The target was a flagellar operon protein from Bacteriovoracales, possibly a single domain of it, with the sequence: MERVTHQLTISKHAKKRLLERQIHFSENDYSRLNEAAHKLKLKGVKESLVITDDAAFILDIDRYCLITAVNKDELSDNIFTKIDATMIL

The starting binder was a 125-residue nanobody (VHH) with the sequence: EVQLVESGGGVVQPGGSLRLSCAASGFSIKNYFMSWVRQAPGKGPEWVSSIIWVAKRILYADSVKGRFTISRDNSKNTLYLQMNSLRPEDTALYYCARDNVSFHGDRGPLLFDHSSQGTLVTVSS

Backbone model:
Amino acid sequence: MERVTHQLTISKHAKKRLLERQIHFSENDYSRLNEAAHKLKLKGVKESLVITDDAAFILDIDRYCLITAVNKDELSDNIFTKIDATMIL
Amino acid sequence: EVQLVESGGGVVQPGGSLRLSCAASGFSIKNYFMSWVRQAPGKGPEWVSSIIWVAKRILYADSVKGRFTISRDNSKNTLYLQMNSLRPEDTALYYCARDNVSFHGDRGPLLFDHSSQGTLVTVSS
């Protein structure tokens, strides 16, 4: 029996933001976000903030896409009103 | 080896106050969404309050707003619920809980990856 696993894509915008904001984004970070996206999909989330030790990421769960990345000190109340959930890694 | 152990329950007269404590071990409470939930006799669980330190968000159920205060002490890894102006309808088993996912909306979560056993609060004359 084979499992079909969706993989998180990284948008052009997110790539630009990672560089501009000097956010380190390793293969381990990608794997953790990909796993988080699968968990959030099972919970019925459409768009989520995912917070790590280093940064915060906005994921489109329906499309399995990393939309953007921000430094944690740039988080504001407006971000939380636009998303369905927050997950801490 | 995640553990949540609560204390501070008891019998109190209407209008009185109690402070509940929830000591955590095996994890740091600052890294999770922490909640208080209560369950009155013969009823289902009712979310009371949550604290999300990373987002600086504190949420309360409408039924307890202005009377209850959630707080934490990271150095003691302990969550608190200060309950003032207690009413008979606050009588319930109170427990604390954690999860690493918080849904945004007008109701708090009722599903958690870990919860405590509960401490009974009885408000009666």

The site centred on the target's strand residues Ala85 to Ile88, together with Ile51 in another strand. Around them lay the target's helical residues Lys39, Leu40, Lys43 and Phe80 and its loop residues Val45, Ile83 and Asp84. In the starting design, binder residues Asn100 to His104, in the third complementarity-determining region (CDR3), ran along the central strand and formed backbone hydrogen bonds with it. Binder Phe33 in CDR1 and Val54 and Ala55 in CDR2 covered the adjacent surface.

Residues were numbered sequentially along each chain, not by an antibody scheme. Each mutant was made from and compared with the best design so far, termed the template. All structures and binding effects described here were computed, and however reasonable they appear, none was measured.

The V101W mutant, altered in CDR3, scored below the template. Binder Val101 had nestled among target Leu40, Lys43 and Met87, whereas with tryptophan the binder could not be placed reliably on the target. The indole ring may have been too large for this space, although no dependable contacts were available to confirm that.

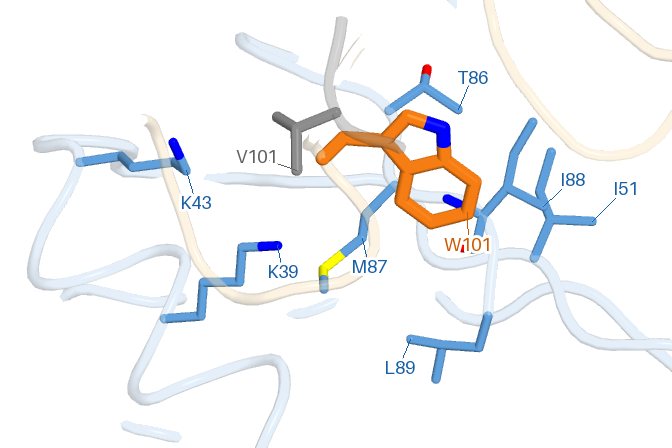
V101W laid onto the template's pose, with the old side chain in gray, the new one in orange and target residues, including Lys39, Lys43 and Met87, in blue. The close-ups each come from a single predicted structure, whose polar contacts are dashed; some don't hold up in repeat predictions, and the text doesn't count them.

A55S, in CDR2, was predicted to be harmless but of no benefit, and it was not kept. Binder Ala55 had rested against target Phe80, which the more polar serine only grazed. Elsewhere, binder Trp53 gained contact with target Ile88, and binder Asn100 with target Met87, so small gains and losses may have cancelled.

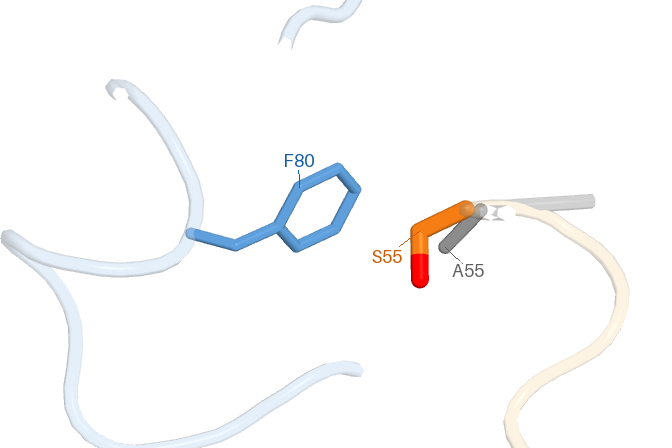
A55S beside target Phe80.

S102V, in CDR3, was predicted to strengthen binding greatly. Serine and valine made the same backbone hydrogen bond with target Thr86, and the one new interaction was a salt bridge between binder Asp99 and target Lys43. The contacts of position 102 itself therefore did not explain the gain. Because β-branched residues favor an extended backbone, valine may have steadied CDR3 in the shape needed to pair with the target strand. This mutant became the template.

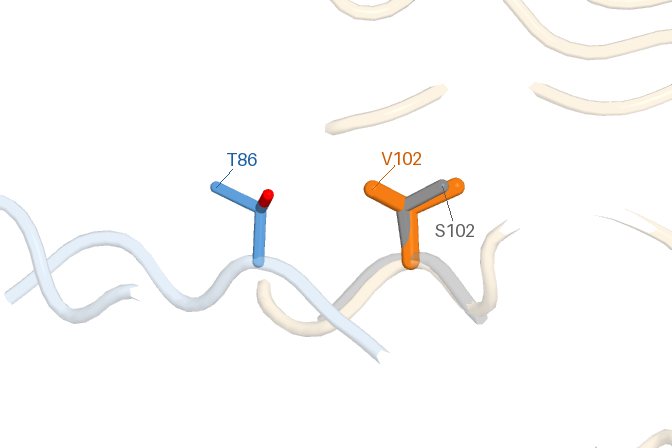
S102V beside target Thr86.

The V101L mutant was inferior by the score to this new template. Leucine touched the same target residues as valine, namely Leu40, Lys43 and Met87. However, binder Asp99 lost its salt bridge with target Lys43, and binder Val54 lost contact with target Ile88. The longer side chain was probably accommodated only by a shift in the surrounding interface.

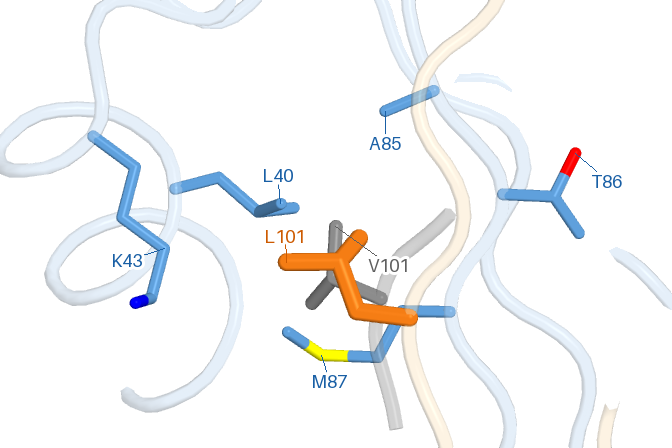
V101L with target Leu40, Lys43 and Ala85 to Met87.

I52L, at the start of CDR2, was predicted to weaken binding. Binder Ile52 had only brushed target Thr86, while leucine made a fuller contact with target Ile88. In exchange, binder Val54 came away from Ile88, binder Asp99 lost its salt bridge with target Lys43, and binder His104 lost its hydrogen bond to the backbone of target Ile83. The new contact apparently did not repay the disturbance to existing ones.

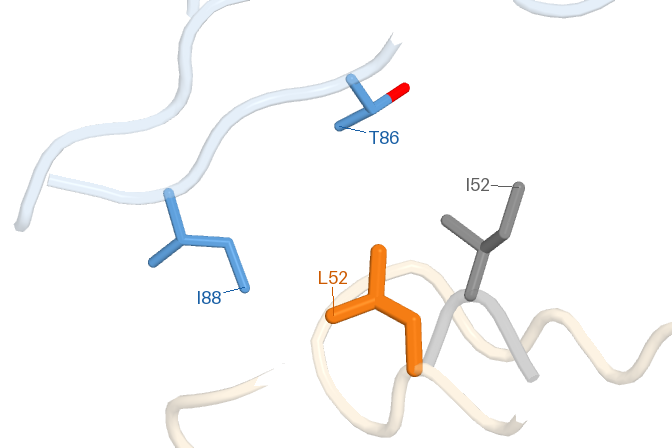
I52L with target Thr86 and Ile88.

At the next CDR2 position, W53Y scored below the template. Binder Trp53 had lain against target Ile88, but tyrosine made no consistent contact with the target. This suggested that the broader indole ring reached a hydrophobic surface that the smaller, more polar phenol could not cover.

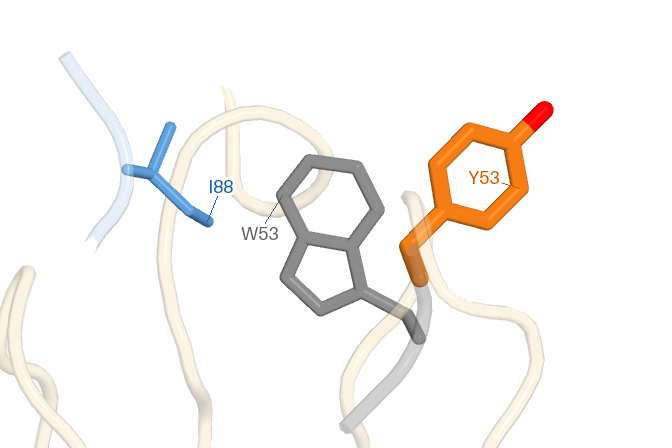
W53Y beside target Ile88.

The CDR3 mutation N100D was predicted to be harmful. Aspartate preserved the backbone pairing with target Ile88 and formed a salt bridge with target Lys39. It gave up the additional hydrogen bond that asparagine had made to the Ile88 backbone, and binder Val54 also lost contact with Ile88. Unlike an amide, a carboxylate cannot donate a hydrogen bond, and the new charge pair seemed insufficient compensation in this template.

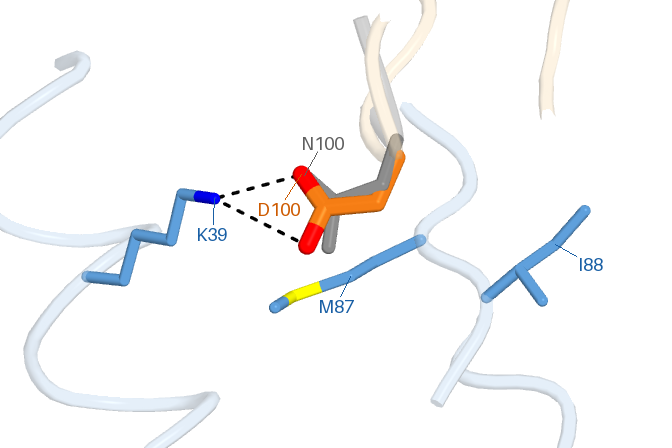
N100D with target Lys39, Met87 and Ile88.

The V102D mutant scored far below the template. Binder Val102 had paired through its backbone with target Thr86, but the mutant gave no trustworthy bound arrangement, so its contacts could not be compared. Aspartate is a poor strand former, and its charge is costly to shield from water. Either property could have undermined the pairing, in keeping with the conformational explanation proposed for S102V.

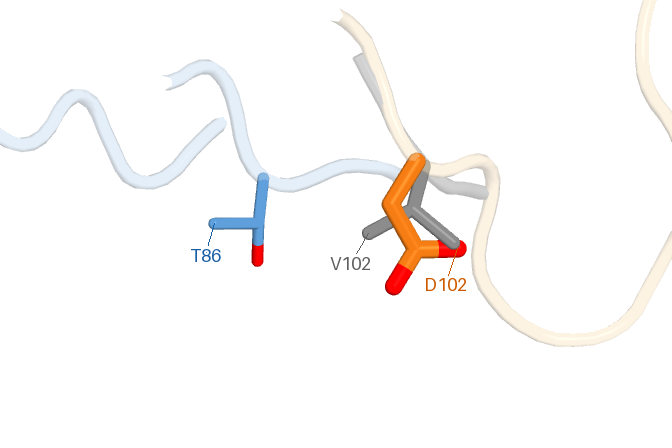
V102D beside target Thr86.

A55L, in CDR2, was far superior by the score. Whereas alanine had touched target Phe80, leucine reached target Leu49 and Leu75, and binder Leu59 now settled against Phe80. The larger nonpolar side chain appeared to fill a hydrophobic patch beyond the reach of alanine or serine, without leaving Phe80 uncovered. The mutation was carried forward, making S102V/A55L the template.

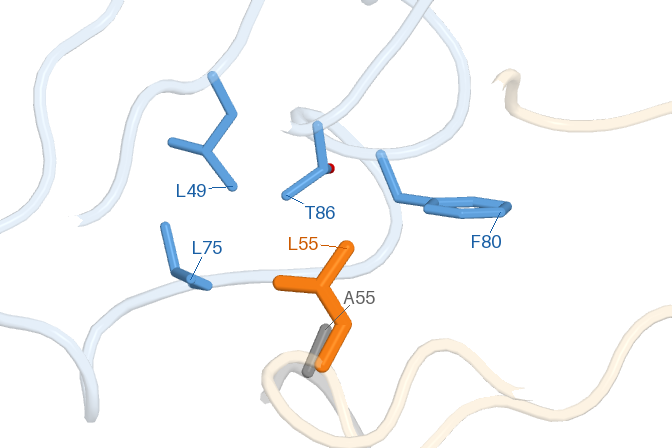
A55L with target Leu49, Leu75, Phe80 and Thr86.

In this template, V101A was predicted to weaken binding greatly. Alanine retained contact with target Met87 but no longer reached Leu40 or Lys43, probably leaving the space between helix and strand underfilled. Binder Leu110 gained contact with target Lys43, but binder Asp99 lost its salt bridge to that lysine. Binder Phe33 also parted from target Met87, and binder His104 lost its hydrogen bond to the backbone of target Phe80.

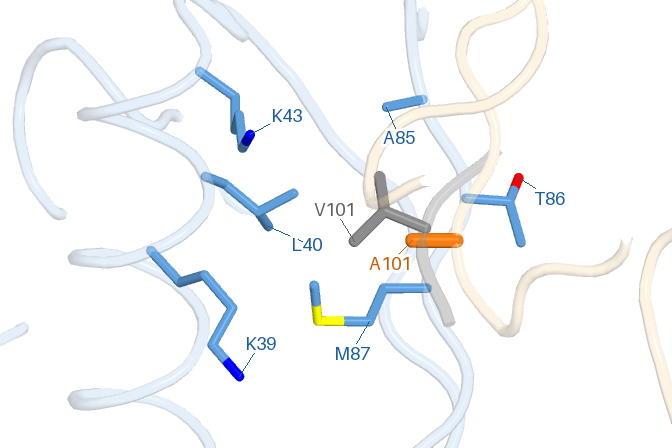
V101A with target Lys39, Leu40, Lys43 and Ala85 to Met87.

N100D, now made in the S102V/A55L template, scored about level with it and was not adopted. Here asparagine had hydrogen-bonded to target Lys39 and the Ile88 backbone and had leaned on target Met87. Aspartate replaced these interactions with a salt bridge to Lys39, while the backbone pairing with Ile88 persisted. This time no contact was lost elsewhere, which may explain why the same mutation was better tolerated than before.

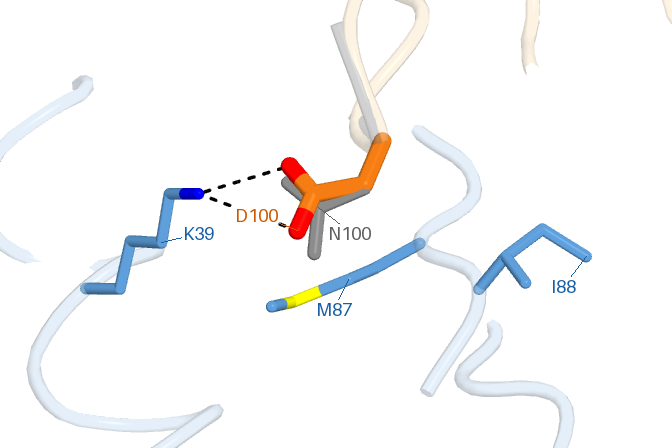
N100D shown with target Lys39, Met87 and Ile88.

At the same position, N100P was predicted to be very harmful. Proline kept a backbone hydrogen bond with target Ile88 but none of asparagine's other interactions with target Lys39, Met87 or Ile88. Binder Leu55 gained contact with target Thr86, while binder Trp53 and Leu59 came away from target Ile88 and Phe80, respectively. The absence of a polar side chain and the constraint that proline places on the backbone may both have contributed.

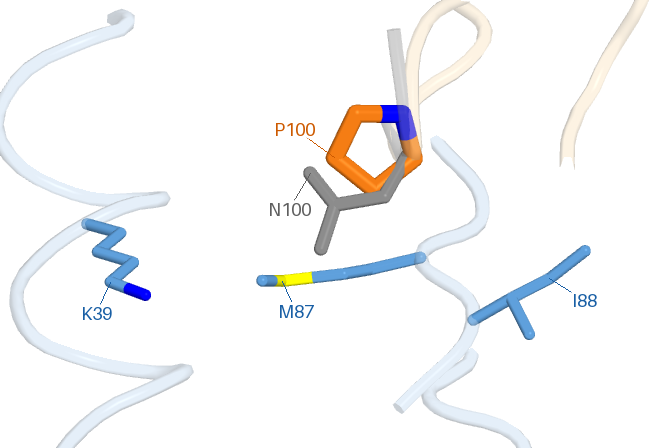
N100P with target Lys39, Met87 and Ile88.

The I52F mutant was far inferior by the score. Binder Ile52 had made only marginal contact with target Phe80 in this template, and phenylalanine found no stable partner on the target. Binder Leu55 shifted from target Leu49 to Ile51, and binder Phe33 and Trp53 lost their contacts with target Met87 and Ile88, respectively. Together with I52L, this suggested that Ile52 mattered mainly by positioning neighboring binder residues.

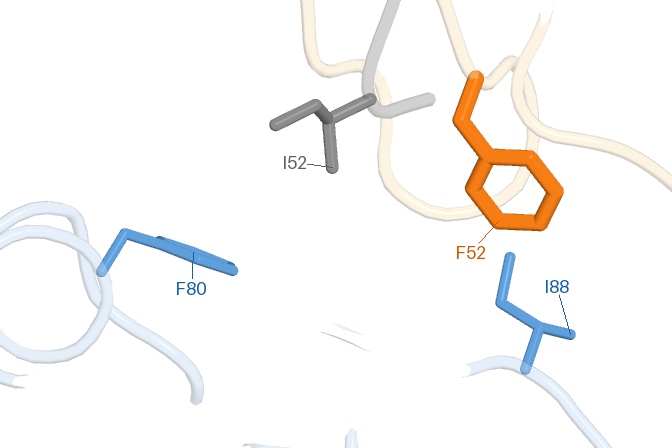
I52F with target Phe80 and Ile88.

V101F scored far below the template. Phenylalanine kept valine's contacts with target Leu40, Lys43 and Met87 and extended to target Val45 and Ala85. Elsewhere, however, binder Phe33, Leu55 and Leu59 separated from target Met87, Leu49 and Phe80, respectively. The ring may have acted as a wedge, enlarging its own footprint while loosening the fit of the rest of the binder.

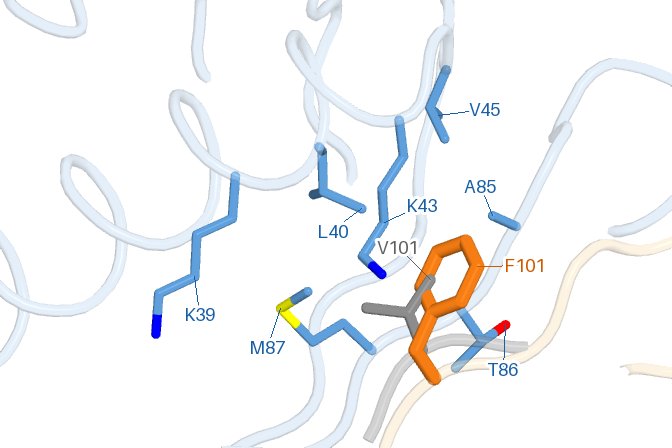
V101F among target residues including Leu40, Lys43, Val45, Ala85 and Met87.

H104N, further along CDR3, was predicted to weaken binding substantially. Binder His104 had fitted against target Phe80, Ile83, Asp84 and Ala85, with hydrogen bonds to the backbones of Phe80, Ile83 and Thr86 and to the Thr86 side chain. Asparagine retained only the contact and backbone pairing with Asp84. Binder Trp53 also lost target Ile88, and binder Leu55 lost target Leu49 and Leu75. Although polar, the smaller amide apparently could not reproduce the reach and geometry of the imidazole ring.

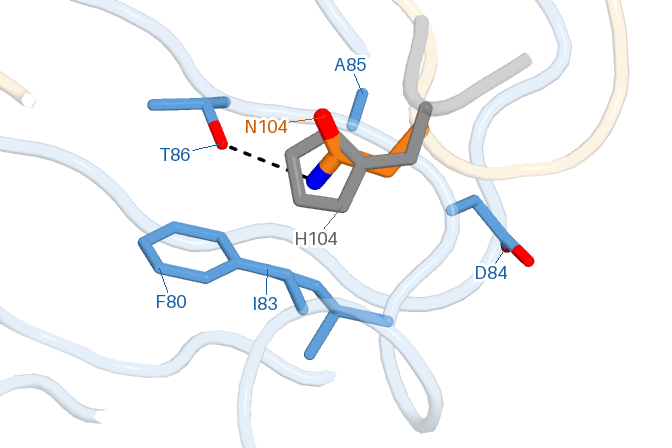
H104N with target Phe80 and Ile83 to Thr86.

The CDR2 mutation R57M was predicted to be strongly harmful. Binder Arg57 had both formed a salt bridge with target Asp77 and lain against target Phe80, and the uncharged methionine preserved only the Phe80 contact. Binder Leu55 also withdrew from target Leu75, and binder Leu59 from Phe80. The salt bridge may therefore have helped to hold CDR2 over the hydrophobic patch.

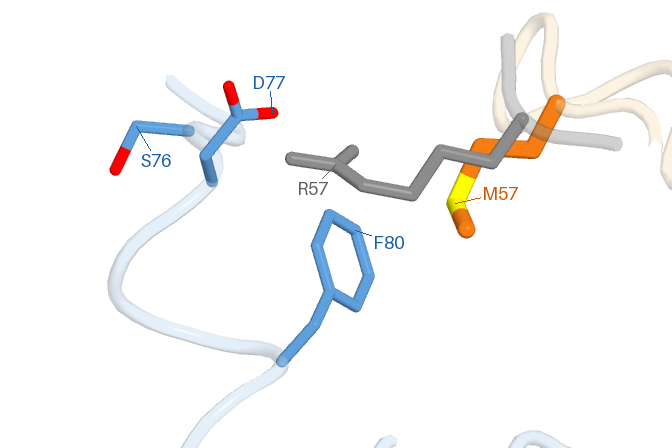
R57M with target Ser76, Asp77 and Phe80.

The V101I mutant was markedly inferior by the score. Isoleucine kept valine's contacts with target Leu40, Lys43 and Met87 and added target Lys39. Meanwhile, binder Leu55 moved from target Leu75 to Ile51, and binder Trp53 and Leu59 lost target Ile88 and Phe80, respectively. Since isoleucine shares valine's β-branching, the large penalty suggested that even one extra carbon at this position altered how the binder sat on the target.

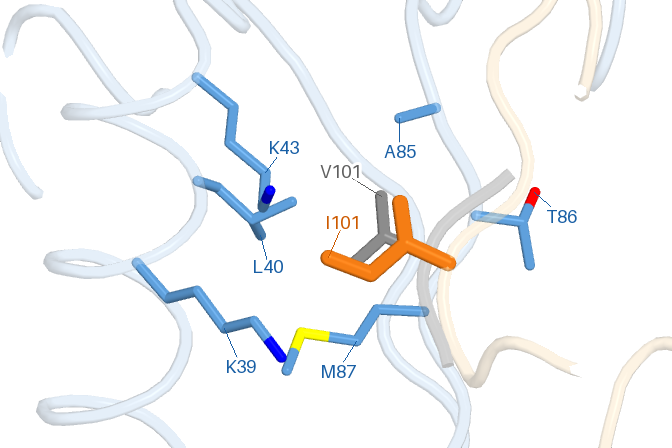
V101I with target Lys39, Leu40, Lys43 and Ala85 to Met87.

The best design overall was the S102V/A55L mutant, which scored far above the starting nanobody and had a confidently predicted interface. Its sequence was: EVQLVESGGGVVQPGGSLRLSCAASGFSIKNYFMSWVRQAPGKGPEWVSSIIWVLKRILYADSVKGRFTISRDNSKNTLYLQMNSLRPEDTALYYCARDNVVFHGDRGPLLFDHSSQGTLVTVSS

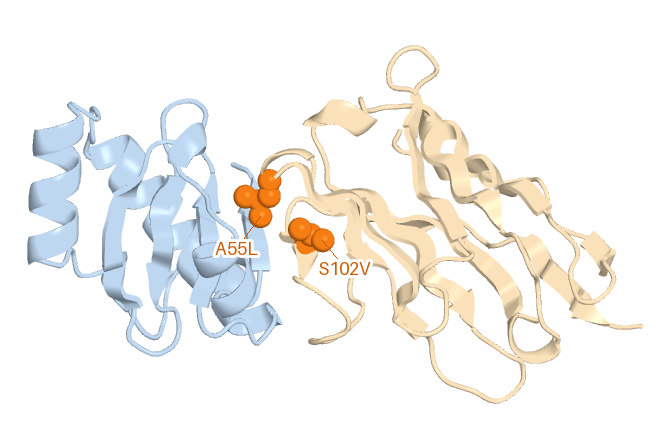
The whole final complex, with the target in pale blue, the binder in pale orange and the side chains changed by S102V/A55L as orange spheres.

Taken together, the predictions favored a binder whose CDR3 paired with the target backbone from Asp84 to Ile88 and presented closely fitted side chains along it. Binder position 100 suited a polar residue able to engage target Lys39, with asparagine the safer choice and aspartate at best equivalent. Position 101 favored valine against target Leu40, Lys43 and Met87, since alanine, leucine, isoleucine, phenylalanine and tryptophan all scored lower. Position 102 also favored valine, probably for its strand-forming tendency, and position 104 favored histidine for its hydrogen bonds and fit between target Phe80 and Thr86. Binder Phe33 and Phe103 added nonpolar contacts, and salt bridges joined binder Asp99 to target Lys39 and Lys43 and binder Arg107 to target Asp84, although these positions were not varied.

In CDR2, the predictions favored leucine at position 55 to reach target Leu49 and Leu75, tryptophan at 53 to cover target Ile88, arginine at 57 to pair with target Asp77, and isoleucine at 52, apparently as a support. They argued against proline at 100, aspartate at 102, a change of size at 101, a smaller amide at 104 and loss of the positive charge at 57. More broadly, they disfavored side chains that gained local contacts at the expense of packing elsewhere in the interface.